# Reshaping a nanobody against adenosylcobinamide kinase

The target is adenosylcobinamide kinase from Leptospira, an enzyme of vitamin B12 biosynthesis. The site spans several helices, loops and strand residues, mixing charged side chains with exposed hydrophobic ones.

Target sequence: MARMIFISGGCRSGKSKFALEQAGKEEGEKIFLATCPNIDEEMNSRIERHKQERKGWRTIEEEIELSQIFSDLPPGSVIILDCLSLWINNLMYRSSGSLTQDEVQALSLNLANSIQASNAKSVFIVTNEVGMGLVPENREGRTFRDLLGICNQAIALSSQEAYFLVSGLSISLKPKPENAI

Starting nanobody: QVQLVESGGGSVQAGGSLRLSCAASGRTLSRLAVAWFRQAPGKERENVAVISYGSFQLYYAESVKGRFTISRDNAKNTVYLQMNSLKPEDTAVYYCAAYPYYEGGEALEEELDYWGQGTQVTVSS

Here is the predicted structure of the unmutated complex.
Amino acid sequence: MARMIFISGGCRSGKSKFALEQAGKEEGEKIFLATCPNIDEEMNSRIERHKQERKGWRTIEEEIELSQIFSDLPPGSVIILDCLSLWINNLMYRSSGSLTQDEVQALSLNLANSIQASNAKSVFIVTNEVGMGLVPENREGRTFRDLLGICNQAIALSSQEAYFLVSGLSISLKPKPENAI
Amino acid sequence: QVQLVESGGGSVQAGGSLRLSCAASGRTLSRLAVAWFRQAPGKERENVAVISYGSFQLYYAESVKGRFTISRDNAKNTVYLQMNSLKPEDTAVYYCAAYPYYEGGEALEEELDYWGQGTQVTVSS
Repeated sequence: MARMIFISGGCRSGKSKFALEQAGKEEGEKIFLATCPNIDEEMNSRIERHKQERKGWRTIEEEIELSQIFSDLPPGSVIILDCLSLWINNLMYRSSGSLTQDEVQALSLNLANSIQASNAKSVFIVTNEVGMGLVPENREGRTFRDLLGICNQAIALSSQEAYFLVSGLSISLKPKPENAI
Repeated sequence: QVQLVESGGGSVQAGGSLRLSCAASGRTLSRLAVAWFRQAPGKERENVAVISYGSFQLYYAESVKGRFTISRDNAKNTVYLQMNSLKPEDTAVYYCAAYPYYEGGEALEEELDYWGQGTQVTVSS
């Protein structure tokens, strides 16, 4: 069964860098699963820069059907899924704002099950923590905050390891630090 | 091929309002995050506001919270910055910029792929 490593943090917390560093220590084919919207354009400089930073990684782009990606992975592969935040944004956009909490819970548990049942060795899952900030003034922002929180909880609960990134430093949430109560 | 064009700049007295527009040609903005930046004379360019695609995530710099509102009209392929209660320190060239990857929070200049040429906003005391 694939190990799931949950990595969360705020904007510029170092979460993506931490994921690359940890995944880079492992043996196996390296796959970067990007949820960034596929913009139909011949060249996108930001996307190309990110690919260069991930030298030696194969990139798969998928906005929506993440669980399907995990059904056909190389045995022993090391995956970074970047990120759940954009996945929820993509789902909300596709649904024209009708996506419900129950639907997100079900999709998140299905994703976790698909990851665990995959041929991957380790899956590093990157997401944003948005619940510690100010409550958004607009309804759509509040809905996004709630839905992402539900997704993050479901994935973190299914994960063997969980880290919180702040200011480039990691805190182990799961398993608890050696001095935890 | 993507060209962003800002409009709506001008001169206004302190306390007044302006609405800036960021329109695109050659590409739809509906699947892009759009940020407004400003650069005052002698200062570094700073992020003022960001709107995610779908308008699900918004960011405002502390200096403009409560006074500025970013919004999106996908039918017009345009993003707006409504600027109310303007102050002399809001005087700057305002730029819109766009890119597909936005995870929330403040946008950094180096993260943006498409930029407009800018529009001047001058707030007199």

All structures and binding effects here are computed, and would need confirming by experiment. Numbering runs sequentially along each chain, without an antibody scheme.

At the start, the nanobody's CDR1 loop lies against target I39, CDR2 covers target N89 and Y93, and CDR3 reaches target R12, K15 and R46. Every replacement is made in the nanobody, and each design is compared with the baseline, the best design so far.

## 1. S30→E, Y99→L, P100→G, L112→I

Together, these replacements are predicted to be beneficial. In CDR1, E30 reaches farther than serine, resting against target Y93 and hydrogen bonding to it. In CDR3, L99 gives up packing on target R46, G100 retains only light contacts, and position 112 still has no steady partner. The new hydrogen bond may contribute, but no replacement is tested alone. All four enter the baseline.

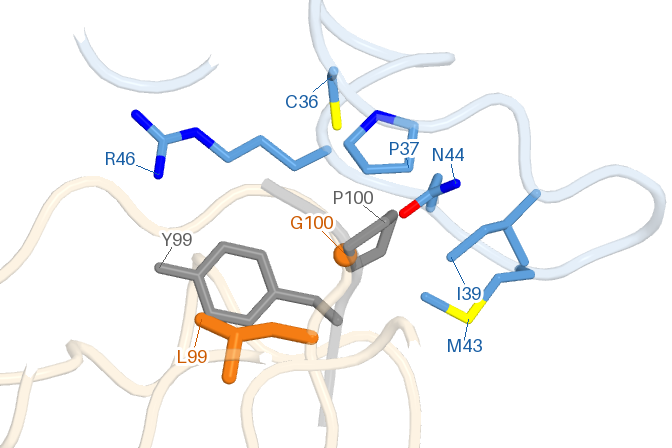
P100→G and Y99→L near target C36, I39, M43 and R46, with old side chains gray, new ones orange and target residues blue. Throughout, dashed lines are the polar contacts of just the one model drawn; the discussion ignores those that don't recur across predictions.

## 2. R31→N, L32→S, Q57→F, E111→D

This design is far less likely to bind, by the model. In the baseline, binder R31 and E111 form salt bridges with target E63 and R12, while L32 and Q57 lean on target I39 and F144. The variant cannot be placed reliably on the target, so the cause is unclear. The baseline stands.

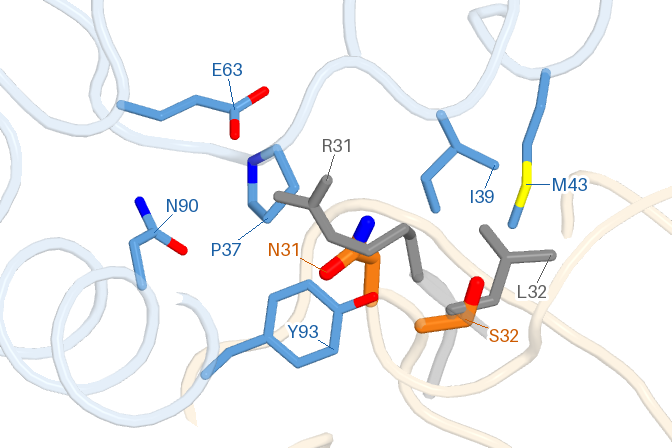
R31→N and L32→S with target I39, E63 and Y93.

## 3. G104→L

G104→L is predicted to be neutral. In CDR3, glycine only grazes target C11, whereas leucine nestles against target C11, N128 and V130. However, neighboring binder E103 now sits near the like-charged target D82, and binder S55 loses a hydrogen bond to target N138. Gains and losses may cancel, and the replacement is not kept.

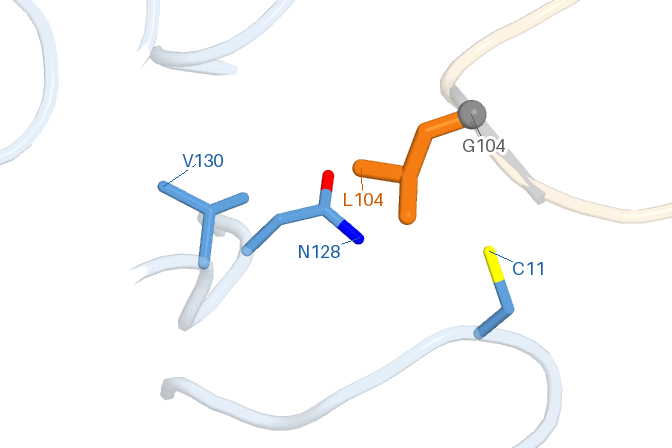
G104→L beside target C11, N128 and V130.

## 4. T28→S, F56→Y, L58→T, G104→L

This combination is expected to help. In CDR2, Y56 keeps an aromatic ring against target M92, Y93 and E140, and its hydroxyl adds a hydrogen bond to the M92 backbone. Binder T58 lets go of target N138, S28 has no lasting contact, and L104 meets target N128 and V130. Since G104→L alone was neutral, the gain probably involves the others. All four carry forward.

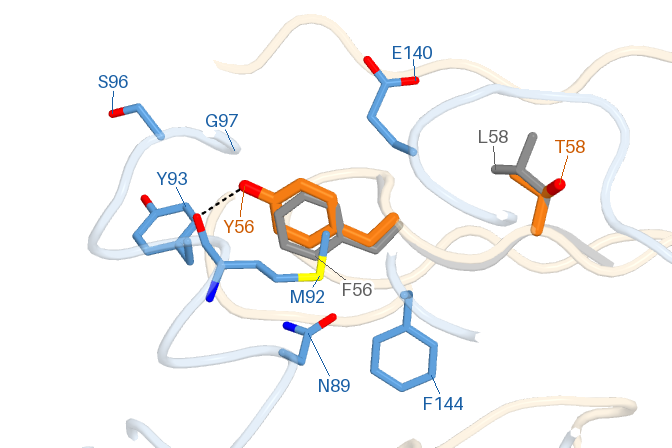
F56→Y and L58→T near target M92, Y93 and E140.

## 5. E30→W, R31→P, E106→Q, L108→V

The prediction for this set is strongly deleterious. It removes the CDR1 side chains that bond to target Y93 and E63, and shortens L108, which lies on target R12; E106 has no steady partner. Proline may also distort the loop, but no trustworthy complex emerges to show it. The baseline is unchanged.

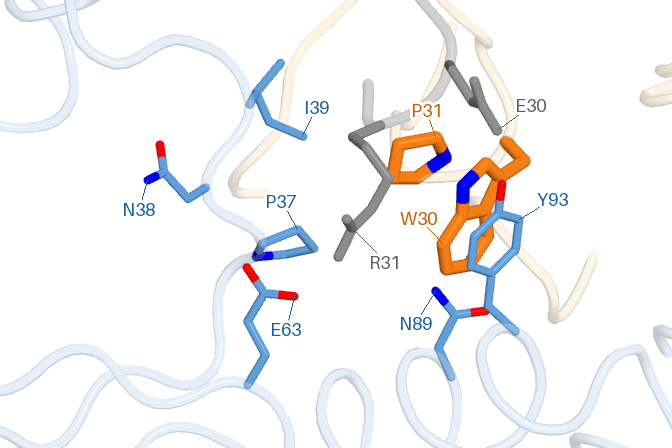
R31→P and E30→W with target P37, E63 and Y93.

## 6. E103→Y

E103→Y is expected to hurt badly. This CDR3 glutamate forms a salt bridge with target K15 and a hydrogen bond with target N128. Tyrosine still touches both but makes neither bond. The carboxylate appears to be worth having even with target D82 nearby, and E103 stays.

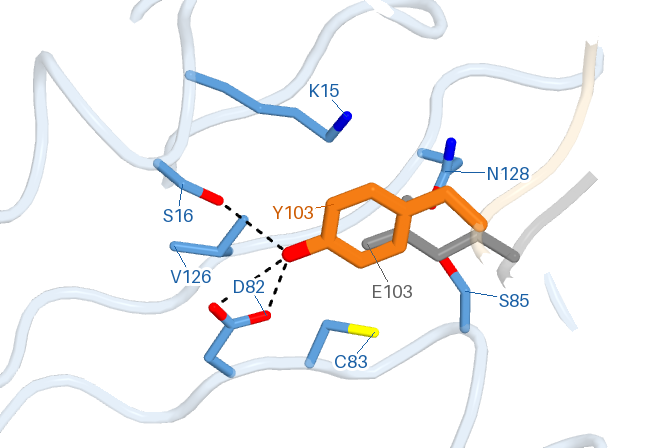
E103→Y among target K15, D82, C83 and N128.

## 7. E30→S, Y53→F, Y56→F, L104→G

By the model, these replacements make binding much less likely. Three restore starting residues, and the fourth strips the hydroxyl from Y53 in CDR2. Positions 30, 53 and 56 lose their hydrogen bonds around target N89, N90, M92 and Y93, and G104 loses leucine's packing. The rings remain in contact, suggesting that aromatic packing alone is insufficient here. None is kept.

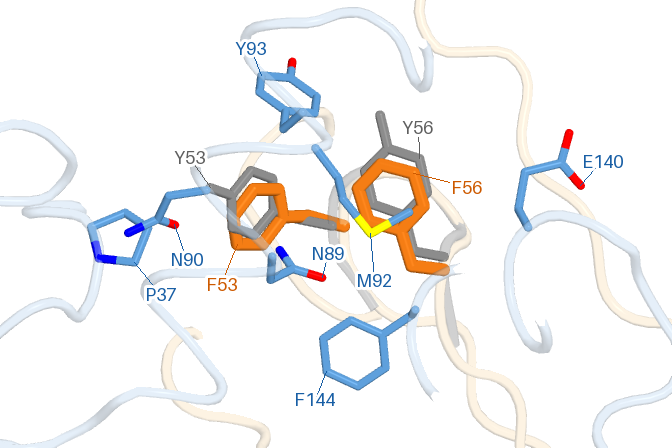
Y56→F and Y53→F beside target N89, N90, M92 and Y93.

## 8. Y56→W, Y101→I, E103→Q, L104→D

This design is predicted to be highly deleterious. The bulkier W56 holds on only to target E140, and I101 leaves target C36, D82 and L86 for R46. Uncharged Q103 hydrogen bonds to target D82 but forfeits the salt bridge to K15. A new bond from D104 to target N128 apparently cannot offset these losses, so the baseline holds.

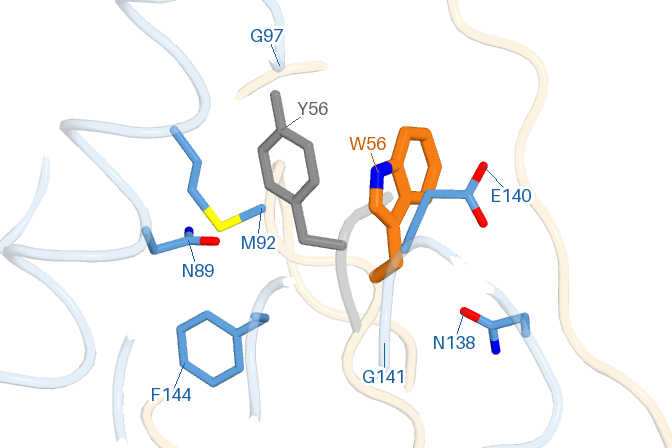
Y56→W near target M92, E140, G141 and F144.

## 9. Y53→T

With Y53→T, the nanobody is far less likely to bind, by the model. The tyrosine fits among target P37, N89, N90 and Y93 and hydrogen bonds to N90. Threonine manages only a hydrogen bond to target N89 and seems too small to fill the space. Y53 remains.

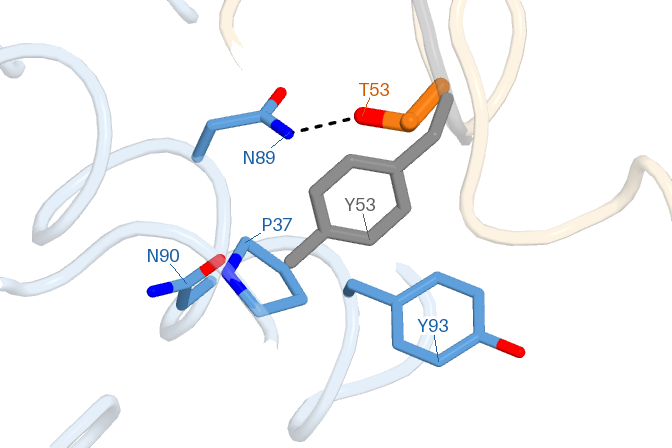
Y53→T among target P37, N89, N90 and Y93.

## 10. R31→Y

R31→Y is expected to hurt. In CDR1, tyrosine lies against target P37, I39 and Y93, but arginine's salt bridge to target E63 is gone. Broader packing seems not to repay the lost charge pair, and the baseline keeps R31.

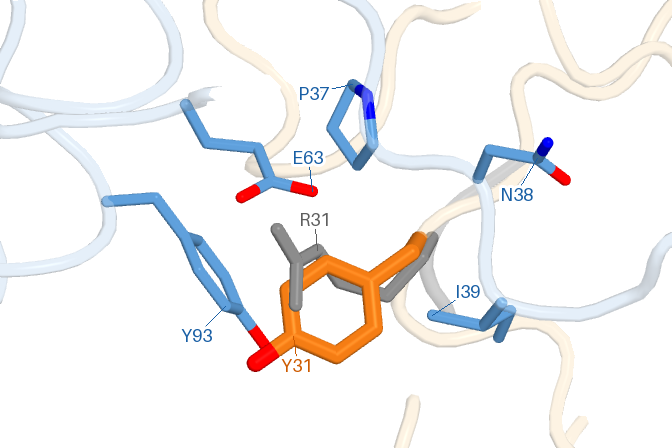
R31→Y beside target P37, I39, E63 and Y93.

## 11. E111→D

E111→D is predicted to be beneficial. This CDR3 side chain keeps its charge and becomes one carbon shorter. Both versions merely brush target N44, so the contacts do not explain the gain. D111 joins the baseline, having earlier been discarded along with the rest of design 2.

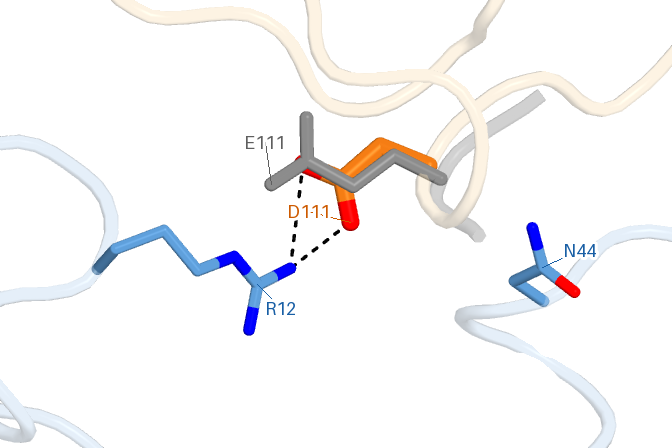
E111→D near target R12 and N44.

## 12. R27→Q, E30→L, L32→T, Y102→W

These four are expected to hurt considerably. In CDR1, Q27 loses arginine's salt bridge to target D40 and its hydrogen bond to the target N38 backbone, while nonpolar L30 cannot bond to target Y93. Binder T32 gains contact with target I39, and W102 in CDR3 finds no steady partner. The lost polar contacts are plausible causes, though none is isolated. The baseline stays.

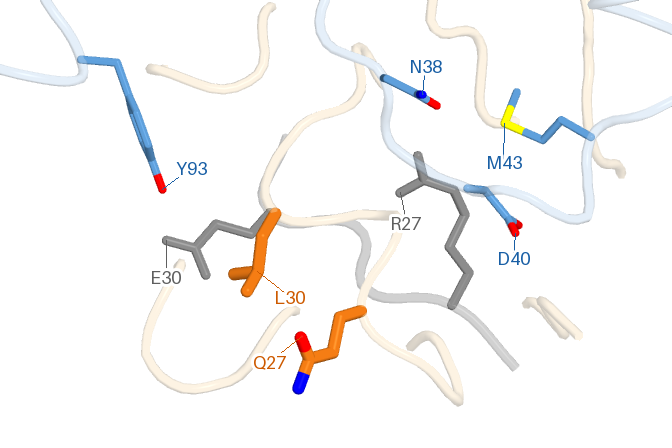
R27→Q and E30→L with target N38, D40 and Y93.

## 13. Y53→F

On its own, Y53→F is predicted to be deleterious. Phenylalanine preserves packing on target P37 and Y93 and the backbone hydrogen bond to target N89, but loses the bond to N90 and the packing on both asparagines. The penalty is milder than threonine's, suggesting that ring and hydroxyl each contribute. Y53 is retained.

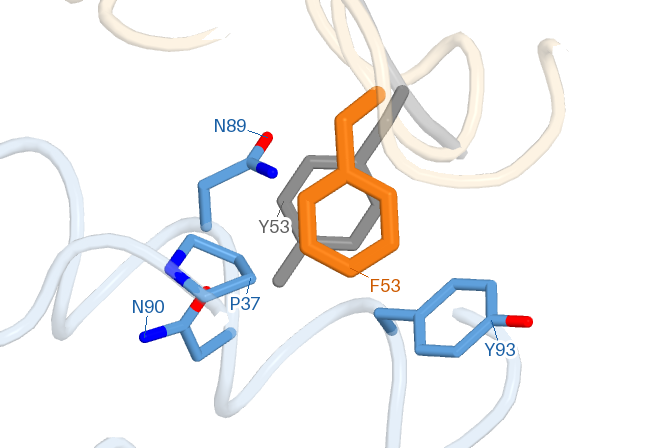
Y53→F among target P37, N89, N90 and Y93.

## 14. R31→A, Q57→L, G100→Y, D113→G

The model rates this design much less likely to bind. It removes side chains that bond to target E63 (from R31), the G141 backbone (from Q57) and N44 (from D113). It also puts a large ring where G100 skims target C36 and M43. Crowding is possible, but there is no dependable structure to judge from. Nothing carries forward.

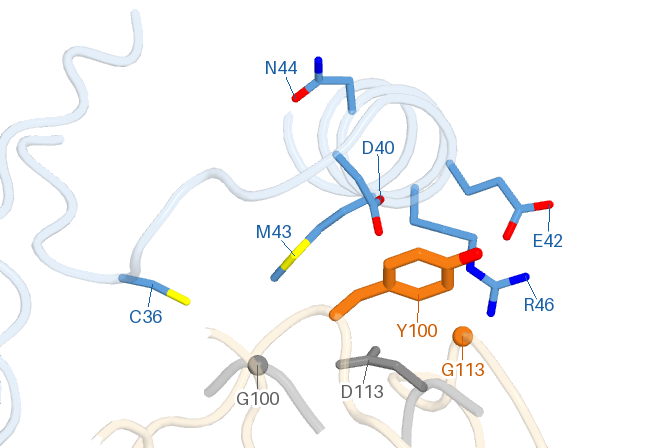
G100→Y and D113→G with target C36, M43 and N44.

## 15. R31→I

R31→I is predicted to be strongly deleterious. Baseline R31 lies along target P37 and Y93 while pairing with target E63. Shorter, branched and uncharged, isoleucine does neither and only grazes target N38, which probably explains the drop. The replacement is discarded.

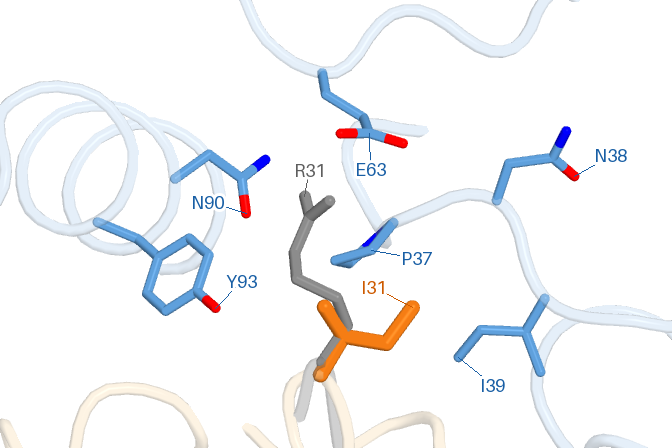
R31→I near target P37, N38, E63 and Y93.

## 16. R31→H

R31→H is expected to hurt severely. Histidine keeps contact with target Y93 but loses target P37 and the salt bridge to E63. Mostly uncharged at neutral pH, it also packs less widely than tyrosine did, which may explain its larger penalty. R31 stays.

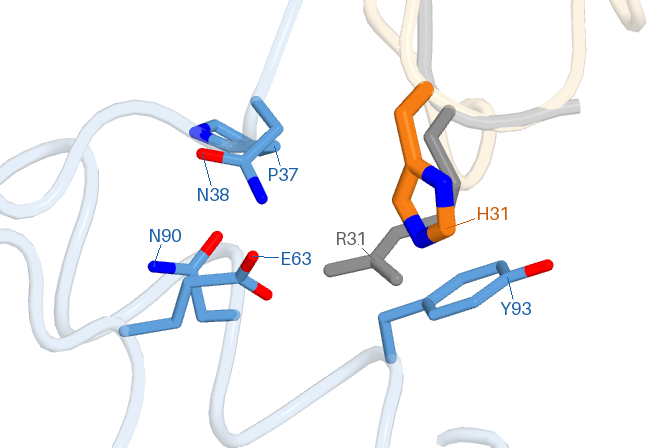
R31→H beside target P37, E63 and Y93.

## What this target wants

The best overall is design 11, which the model rates far more likely to bind than the start. It carries T28→S, S30→E, F56→Y, L58→T, Y99→L, P100→G, G104→L, E111→D and L112→I.

Final nanobody: QVQLVESGGGSVQAGGSLRLSCAASGRSLERLAVAWFRQAPGKERENVAVISYGSYQTYYAESVKGRFTISRDNAKNTVYLQMNSLKPEDTAVYYCAALGYYELGEALEEDIDYWGQGTQVTVSS

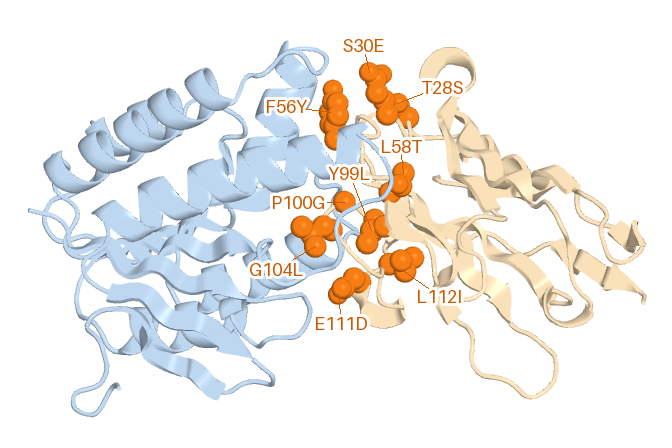
The final complex, with the target pale blue, the nanobody pale orange and side chains that differ from the start as orange spheres.

The predictions favor side chains that pack while making a specific polar contact. Single replacements point to an anchor in each CDR: arginine at 31 to pair with target E63, tyrosine at 53 to sit by target P37 and Y93 and bond to N90, and glutamate at 103 to pair with target K15.

Less directly, grouped replacements support binder R27 against target D40, E30 against target Y93, and Y56 against the target M92 backbone. Aspartate is favored over glutamate at 111, for reasons the contacts leave open.

The predictions argue against trading the anchors' salt bridges for uncharged bulk, shrinking the ring at 53 or removing its hydroxyl. Extra hydrophobic contact alone, as at 104, brings no predicted gain.